Interviewer: What surface does the binder cover?

Designer: A mostly helical face of a helix-turn-helix domain-containing protein from Azospirillaceae, where a nonpolar patch lies among charged side chains and loops. The structures and binding outcomes here are all computed predictions, not measurements.

Interviewer: The target sequence is MGWHPADIRAAVEKRGSTLKAVAVAAEVHEDACRFALRHRHVGGERALSEFLNIALWELWPDRWSRHGARLDHRTKELRERRNPMGNAAELSCQKNKAA

The starting antibody Fv, numbered sequentially along each chain, is VH: EVQLQESGPSLVKPSQTLSLTCSVTGDSITIGNGSWIRKFPGNKLEYMGYIFGGALTNYHPSLKSRISITRDTSKNQHYLQLSSVTTEDTATYYCANRQLGYWGEGTLVTVSA VL: DIVLTQSPATLSVTPGDSVSLSCRASQSVGSFLHWYQQKSHESPRLLIKYVSTLLSGIPSRFSGSGSGTDFTLSINSVETEDFGMYFCQQSGSLPYTFGGGTKLEIK

Predicted complex (target, then binder):
């Protein structure tokens, strides 16, 4: 279970900073950390993880493995796009397994 | 292979500023944080603070008035300065990176008149 | 500051024994509890992050458990290379703090 965006914002604020300041200090786009709260963004994710001193997989277990490898949600998304009727037929079984 | 090495004087007089350098090889310090930890006689460890990026720092409250952690990405180095030292600052000083996953060898600093 | 109390202060064992080292926090640190080993004349070595996650290269005889305020490092069948100091460290609240350590020594 990953961190809720509100909890990440609070953790940054409790350390006396802002999402923008963290992004700028990490030399990534100033919106990268804010964007990373709800969307995949490697640069923003790494900046927040290092600033907060919290592992990437603790913050975003759906984006990072426990070994620090990036999890490719595009592969999962592409599989679901390629089999839309199978998803309907497999909802009782495959979705429990995948979800 | 990531390696960290502390360097600086081993003897500092009271009231002076302790200055240490952490040299990092095998990893870039650009995005990560650089931490300083010290071990007092009697095996007590204290997390002194860290720097993130060029300017974002977080220091132990008891040291906040005396500590400065900085970095130079062109040299891939972190720096510790601790001002107004006393004999109570005698300790082995370590630098560490990647959320304390990599540690330097440590350097003993003695504060003595 | 969160105080981490490690017990026992010294644990004397024979190689092959299985042991458990305790770390107790003065208030909850959630899962933000980490374990380090420090052998004589060496720097600390991170063994376990977040209670139970073994770092790459750490022997599987090491394991961690616990939550909140009560944490345990276990070593199944101690080997001669395991003797030294063990520290817990919390990152749940600033400032980060370390326990006082447990010395694991040969009986």
């Amino acid at each position: 279970m990953g961190w809720h965006p509100a909890d990440i914002r609070a953790a940054v604020e409790k350390r006396g900073s802002t999402l923008k300041a963290v992004a700028v200090a990490a030399e990534v786009h100033e919106d990268a950390c804010r964007f990373a709260l709800r969307h995949r963004h490697v640069g923003g994710e790494r900046a927040l993880s290092e600033f907060l001193n919290i592992a990437l997989w603790e913050l975003w277990p759906d984006r990072w493995s426990r070994h620090g490898a990036r999890l490719d949600h595009r592969t999962k998304e592409l599989r679901e796009r390629r089999n839309p009727m199978g998803n309907a037929a497999e909802l009782s079984c495959q979705k429990n397994k995948a979800a | 292979e990531v390696q960290l090495q502390e360097s600086g004087p081993s003897l500092v007089k009271p009231s002076q500023t302790l200055s240490l350098t952490c040299s990092v090889t095998g990893d870039s310090i650009t995005i990560g944080n650089g931490s300083w930890i010290r071990k007092f006689p009697g095996n007590k460890l204290e997390y002194m603070g860290y720097i993130f990026g060029g300017a974002l720092t977080n220091y132990h409250p008891s040291l906040k008035s005396r500590i400065s952690i900085t970095r130079d990405t062109s040299k891939n180095q972190h720096y510790l300065q601790l001002s107004s030292v006393t004999t109570e600052d005698t300790a082995t000083y370590y630098c560490a990176n990647r959320q304390l996953g990599y540690w330097g060898e440590g350097t003993l600093v003695t504060v003595s008149a | 500051d969160i105080v981490l109390t490690q017990s026992p202060a010294t644990l004397s064992v024979t190689p092959g024994d299985s042991v458990s080292l305790s770390c107790r926090a003065s208030q909850s640190v959630g899962s933000f509890l980490h374990w380090y080993q420090q052998k004589s004349h060496e720097s600390p070595r991170l063994l376990i992050k977040y209670v139970s996650t073994l770092l790459s290269g750490i022997p599987s005889r090491f394991s961690g458990s616990g939550s909140g305020t009560d944490f345990t490092l276990s070593i199944n069948s101690v080997e001669t290379e395991d003797f030294g100091m063990y520290f817990c460290q919390q990152s749940g609240s600033l400032p980060y703090t370390f326990g006082g350590g447990t010395k694991l020594e040969i009986k």

If heavy-chain Leu56Ser were made, would the binder lose grip?

Designer: Leu56, in CDR-H2, rests against the target's Val22, Ala25 and Phe51. Yes, the predicted grip loosens, and no reliable pose emerges. Serine is probably too small and polar to cover that patch.

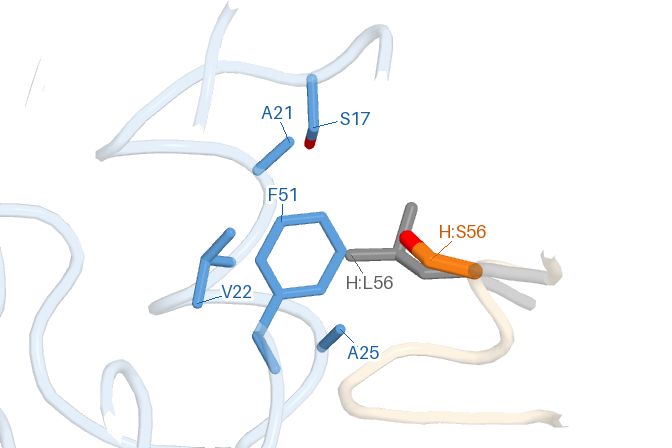
Heavy-chain Leu56Ser overlaid on the earlier pose, with the old side chain gray, the new one orange, and target residues including Val22, Ala25 and Phe51 blue. In every panel, a dashed line is a polar contact in that particular model; the text follows the consensus of the predictions, so the two can differ.

Interviewer: Suppose heavy-chain Leu56Lys were introduced at that same patch. What would happen?

Designer: Predicted binding weakens, again without a dependable pose. Lysine has the length, but likely brings a charge to a surface that cannot compensate it.

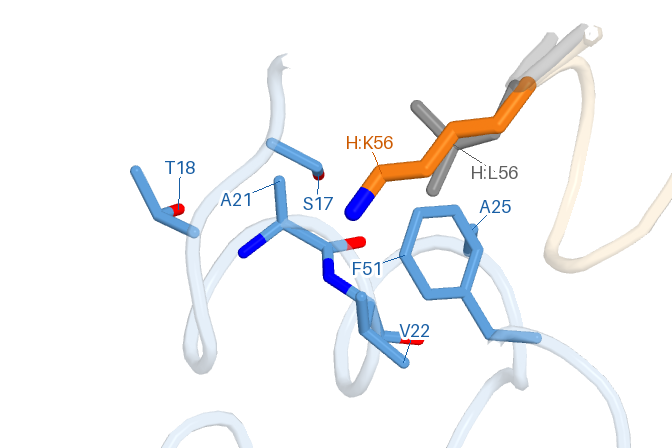
Heavy-chain Leu56Lys overlaid near target Val22, Ala25 and Phe51.

Interviewer: Will the target be bound less tightly after heavy-chain Gly32Asn?

Designer: Gly32, in CDR-H1, only grazes target Glu50. No, about equally tightly in the model. Asn32 finds no stable contact and the pose shifts. Heavy-chain Asn33 and Arg98 lose their bonds to Glu50, while light-chain Tyr50 gains a hydrogen bond to target Asn53's backbone, perhaps offsetting them. The starting binder remains the working design.

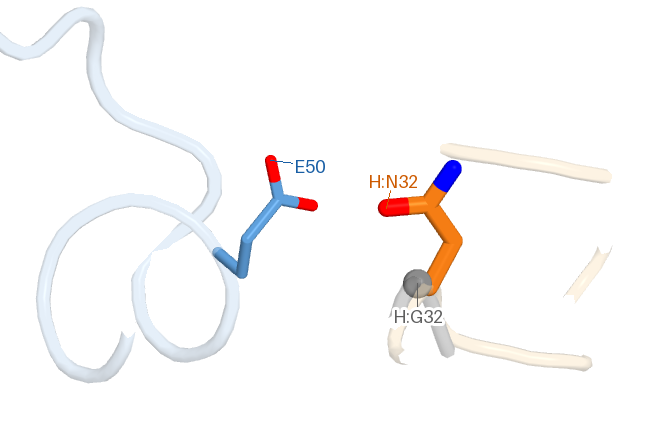
Heavy-chain Gly32Asn by target Glu50, with the old binder overlaid on the new pose.

Interviewer: Were the binder to carry heavy-chain Arg98Ile, how would it fare?

Designer: Arg98, in CDR-H3, forms a salt bridge with target Glu50. The prediction is worse than the working design, with no trustworthy pose. Isoleucine cannot pair with an acid, but the previous mutant tolerated losing that bridge, so loop shape may matter too.

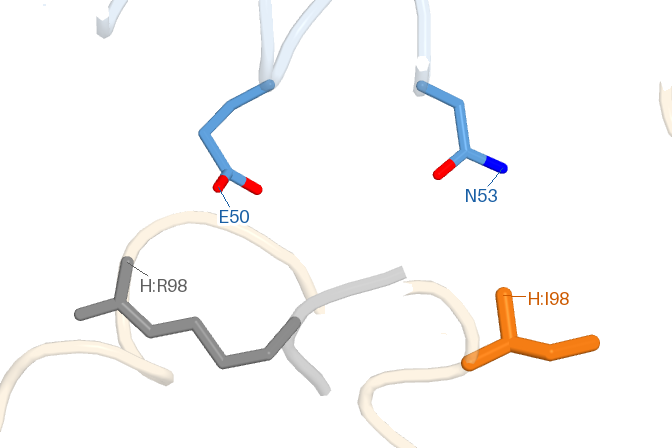
Heavy-chain Arg98Ile overlaid near target Glu50 and Asn53.

Interviewer: Would light-chain Leu94Asn loosen the grip?

Designer: Leu94, in CDR-L3, leans on target Arg15. Yes, the modelled grip loosens and the pose is uncertain. Arginine's hydrocarbon stem may prefer a nonpolar neighbor to an amide.

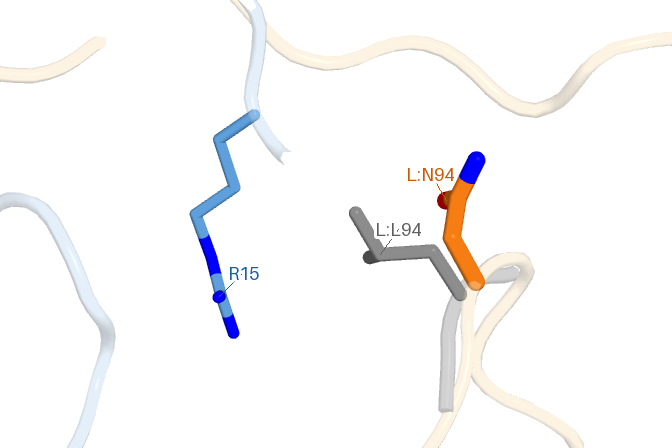
Light-chain Leu94Asn overlaid near target Arg15.

Interviewer: Suppose we introduce heavy-chain Gly54Asp?

Designer: Gly54, in CDR-H2, just brushes target Ala25. Binding is expected to weaken, and no convincing pose appears. So slight a contact explains little, though a negative charge may be unwelcome here.

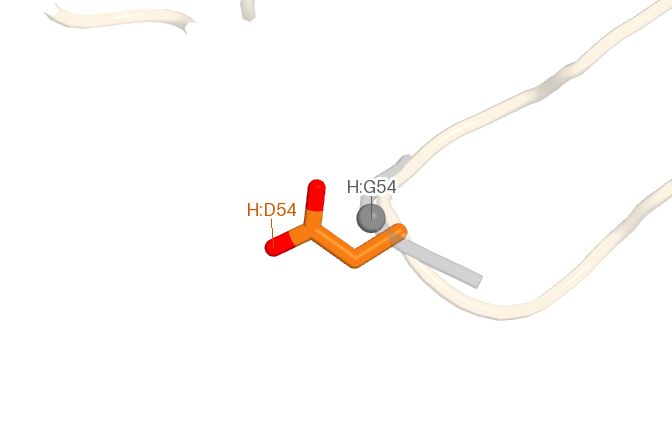
Heavy-chain Gly54Asp overlaid on the earlier pose, with no target residue close enough to draw.

Interviewer: Is the target held less tightly after heavy-chain Leu56Met?

Designer: This again replaces the leucine on target Val22, Ala25 and Phe51. Yes, less tightly by prediction, with no settled pose. Methionine is nonpolar too, so leucine's branched shape seems to count as well.

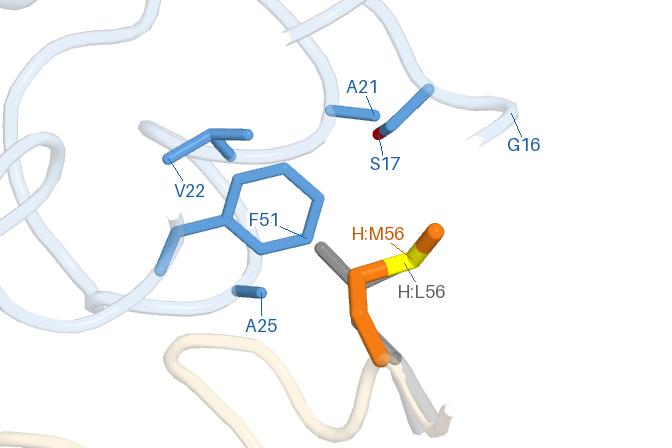
Heavy-chain Leu56Met overlaid near target Val22, Ala25 and Phe51.

Interviewer: How would heavy-chain Phe52Ile + light-chain Tyr96Asn fare?

Designer: Phe52, in CDR-H2, nestles among target Val22, Ala25, Ala26, Ala47, Glu50 and Phe51, and Tyr96, in CDR-L3, meets target Asn53. The pair is predicted to trail the working design and has no reliable pose. Losing aromatic packing is a plausible cause, but neither edit can be singled out.

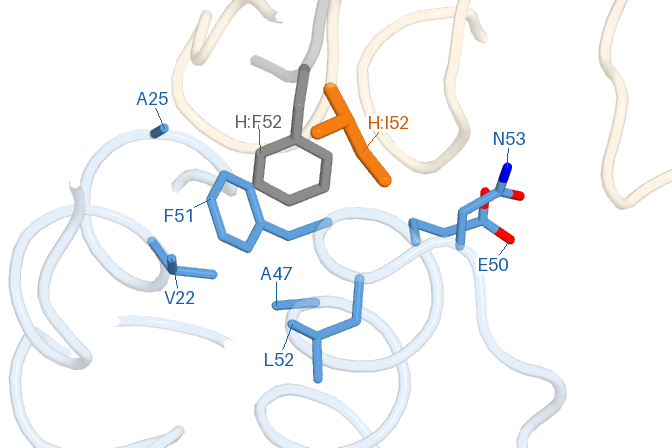
Heavy-chain Phe52Ile overlaid near target Val22, Ala25, Glu50 and Phe51.

Interviewer: If heavy-chain Gly53Phe were made, would the grip slip?

Designer: Gly53, in CDR-H2, hardly reaches target Ala25. Yes, the computed grip loosens, leaving the pose unresolved. The loop may need glycine's flexibility, or lack room for a ring.

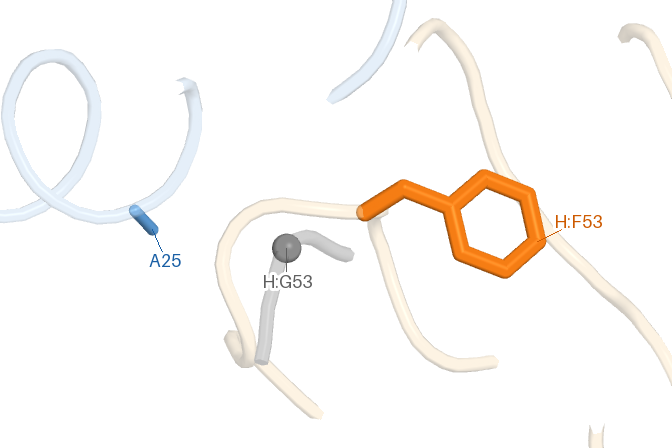
Heavy-chain Gly53Phe overlaid near target Ala25.

Interviewer: What would happen with light-chain Gly92Asn?

Designer: Gly92, in CDR-L3, has no consistent target contact. Predicted binding improves, and this becomes the working design. Asn92 hydrogen-bonds to and lies against target Lys14, likely adding an anchor. The pose shifts: light-chain Phe32 reaches target Ala11, and light-chain Lys49 and Tyr50 bond to the target's Asn53 backbone and Arg15, respectively. Heavy-chain Asn33 loses its bond to target Glu50, and heavy-chain Leu56 leaves target Phe51.

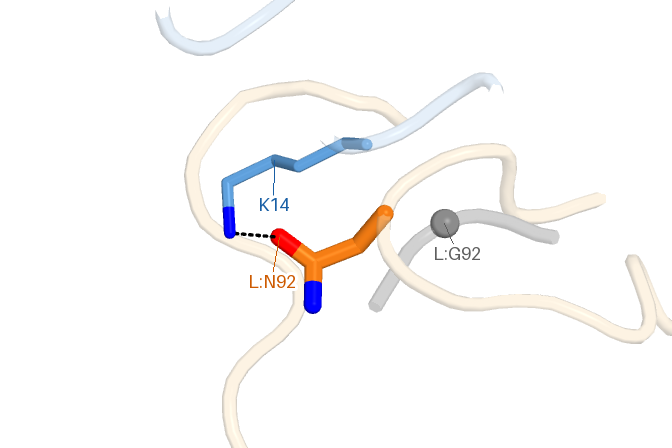
Light-chain Gly92Asn beside target Lys14.

Interviewer: Will binding be less tight after light-chain Tyr96Lys?

Designer: Tyr96 now lies against target Arg15. Yes, far less tight in the model, with no credible pose. Lysine removes the ring and probably meets repulsion from the target's Arg15 and Lys14.

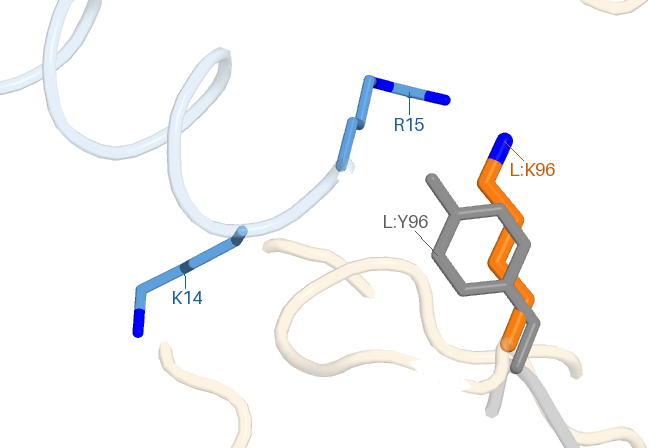
Light-chain Tyr96Lys overlaid near target Lys14 and Arg15.

Interviewer: Were the binder to carry heavy-chain Phe52Tyr, how would it compare?

Designer: Phe52 now sits among target Val22, Ala25, Ala26, Glu50 and Phe51. The prediction is far worse than the working design, without a dependable pose. Only a hydroxyl is added, suggesting a snug site with no room or partner for it.

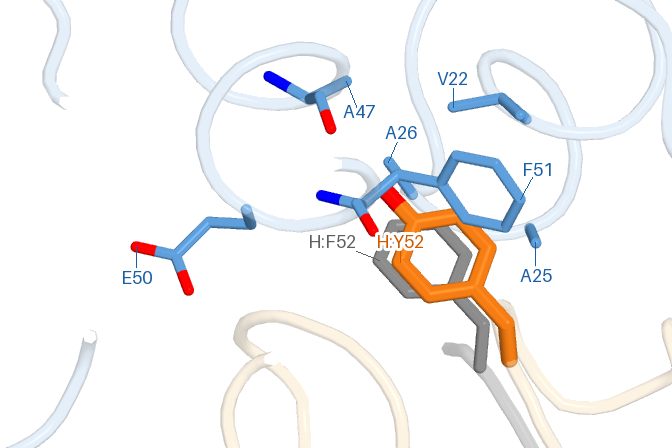
Heavy-chain Phe52Tyr overlaid near target Val22, Ala25, Ala26 and Phe51.

Interviewer: Would heavy-chain Gly53Tyr + light-chain Lys49Ser cost it grip?

Designer: Gly53 skims target Ala25, and Lys49, a framework residue, hydrogen-bonds to target Asn53's backbone. Yes, the predicted grip loosens greatly and the pose is uncertain. A ring at position 53 fared poorly before, but removing the lysine may also contribute.

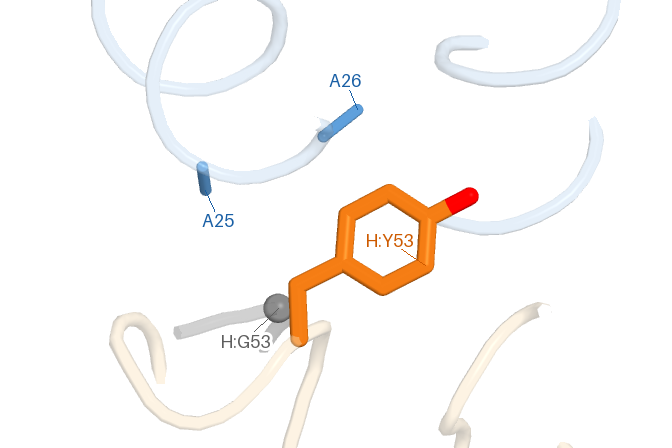
Heavy-chain Gly53Tyr near target Ala25 and Ala26.

Interviewer: Suppose heavy-chain Asn33Gln + Gln99Gly were introduced?

Designer: Asn33, in CDR-H1, only brushes target Phe51, while Gln99, in CDR-H3, bonds to Phe51's backbone and touches target Asn53. Binding is predicted to improve, and both edits join the working design. The longer Gln33 takes over the backbone bond, and Gly99 just grazes Asn53. Heavy-chain Arg98 loses its salt bridge, and light-chain Phe32 leaves target Ala11 and Lys14. The handover may give a better fit, but the edits' shares cannot be separated.

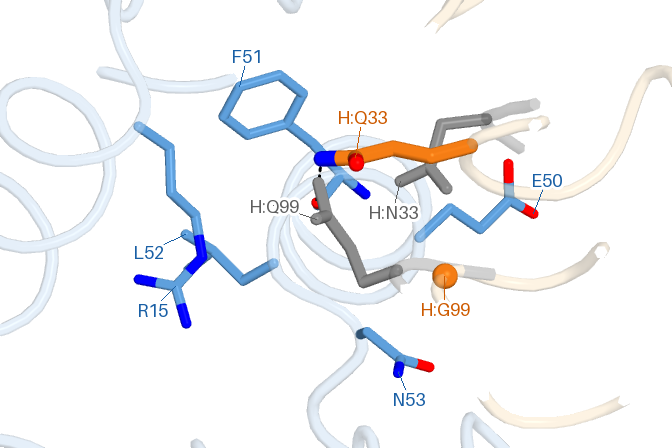
Heavy-chain Asn33Gln + Gln99Gly near target Glu50, Phe51 and Asn53.

Interviewer: Will the target be bound less tightly after heavy-chain Gly54Ser?

Designer: Gly54 still makes only glancing contact with target Ala25. No, more tightly in the model, so the edit is kept. Ser54 forms a backbone-to-backbone hydrogen bond with Ala25, and light-chain Phe32 regains target Ala11. Small, neutral serine may steady the loop without aspartate's charge.

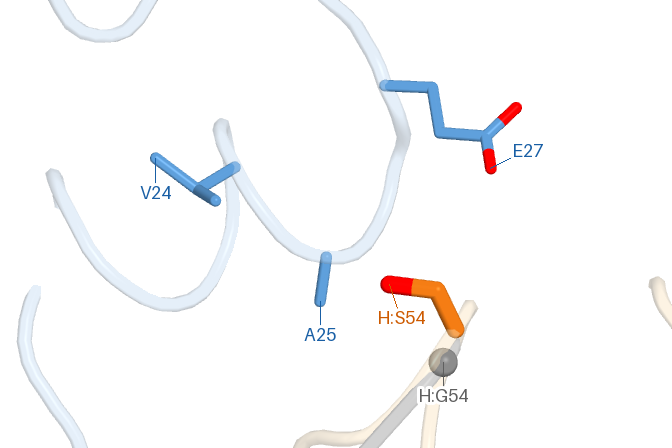
Heavy-chain Gly54Ser near target Val24, Ala25 and Glu27.

Interviewer: How would light-chain Leu94Val fare?

Designer: Leu94 now only skims target Lys14, Arg15 and Gly16. The mutant is predicted to beat the working design, and replaces it. Val94 rests on Arg15 and bonds backbone to backbone with Lys14. Being shorter yet still nonpolar, it probably lets the loop approach. As the pose shifts, heavy-chain Leu56 reaches target Ser17, and heavy-chain Asn58 loses its bond to target Gly16. Light-chain Phe32 trades target Ala11 for Ile54, and light-chain Tyr50 trades target Arg15 for the Asn53 backbone.

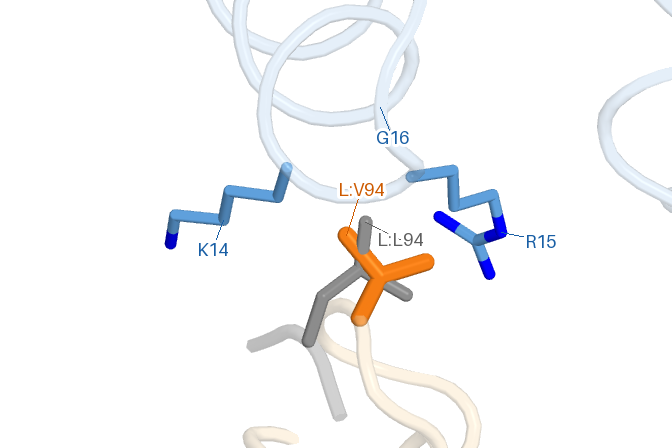
Light-chain Leu94Val near target Lys14, Arg15 and Gly16.

Interviewer: If heavy-chain Thr30Pro + light-chain Phe32Tyr were made, would it lose grip?

Designer: Thr30, in CDR-H1, grazes target Glu50, and Phe32, in CDR-L1, presses on target Trp3, Arg15 and Ile54. Yes, the predicted grip loosens sharply. Pro30 settles against Glu50, but Tyr32 keeps only faint contact with those three. Heavy-chain Gln33 also switches its bond from target Phe51's backbone to Glu50. Either disruption could be responsible.

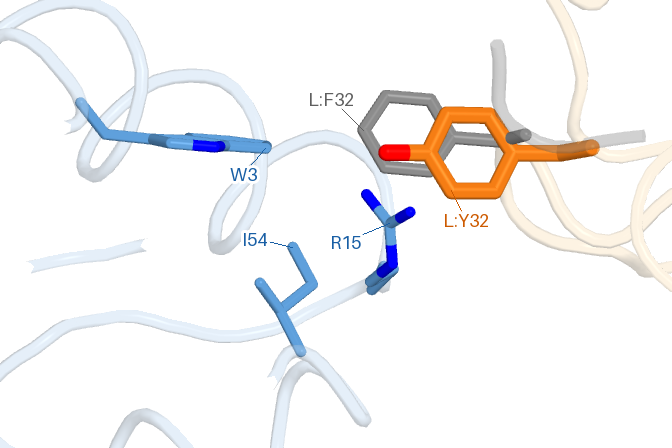
Light-chain Phe32Tyr near target Trp3, Arg15 and Ile54.

Interviewer: Which design comes out best overall?

Designer: The one carrying heavy-chain Asn33Gln + Gly54Ser + Gln99Gly and light-chain Gly92Asn + Leu94Val. It is predicted to bind far better than the start, with a confidently modelled interface.

Its sequence is VH: EVQLQESGPSLVKPSQTLSLTCSVTGDSITIGQGSWIRKFPGNKLEYMGYIFGSALTNYHPSLKSRISITRDTSKNQHYLQLSSVTTEDTATYYCANRGLGYWGEGTLVTVSA VL: DIVLTQSPATLSVTPGDSVSLSCRASQSVGSFLHWYQQKSHESPRLLIKYVSTLLSGIPSRFSGSGSGTDFTLSINSVETEDFGMYFCQQSNSVPYTFGGGTKLEIK

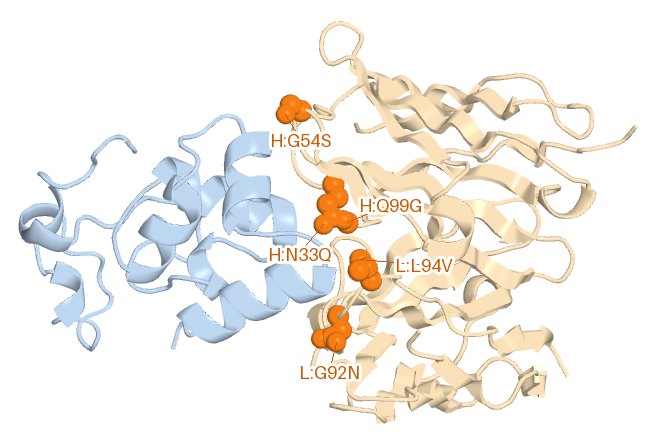
The final complex, with the target pale blue, the binder pale orange and the changed side chains as orange spheres.

Interviewer: What does this target want from a binder?

Designer: The predictions favor well-fitted nonpolar packing, edged by hydrogen bonds to the target's backbone. Heavy-chain Phe52 and Leu56 cover the target's Val22, Ala25 and Phe51, while heavy-chain Gln33 and Ser54 bond to the backbones of Phe51 and Ala25. Around target Lys14 and Arg15, they favor light-chain Asn92 for its polar amide, a compact nonpolar Val94, and the rings of Phe32 and Tyr96.

They disfavor replacing heavy-chain Phe52 or Leu56, even conservatively. The other things to avoid are a ring at heavy-chain 53, aspartate at heavy-chain 54, isoleucine at heavy-chain 98, asparagine at light-chain 94, and a positive charge at light-chain 96, facing the target's Arg15.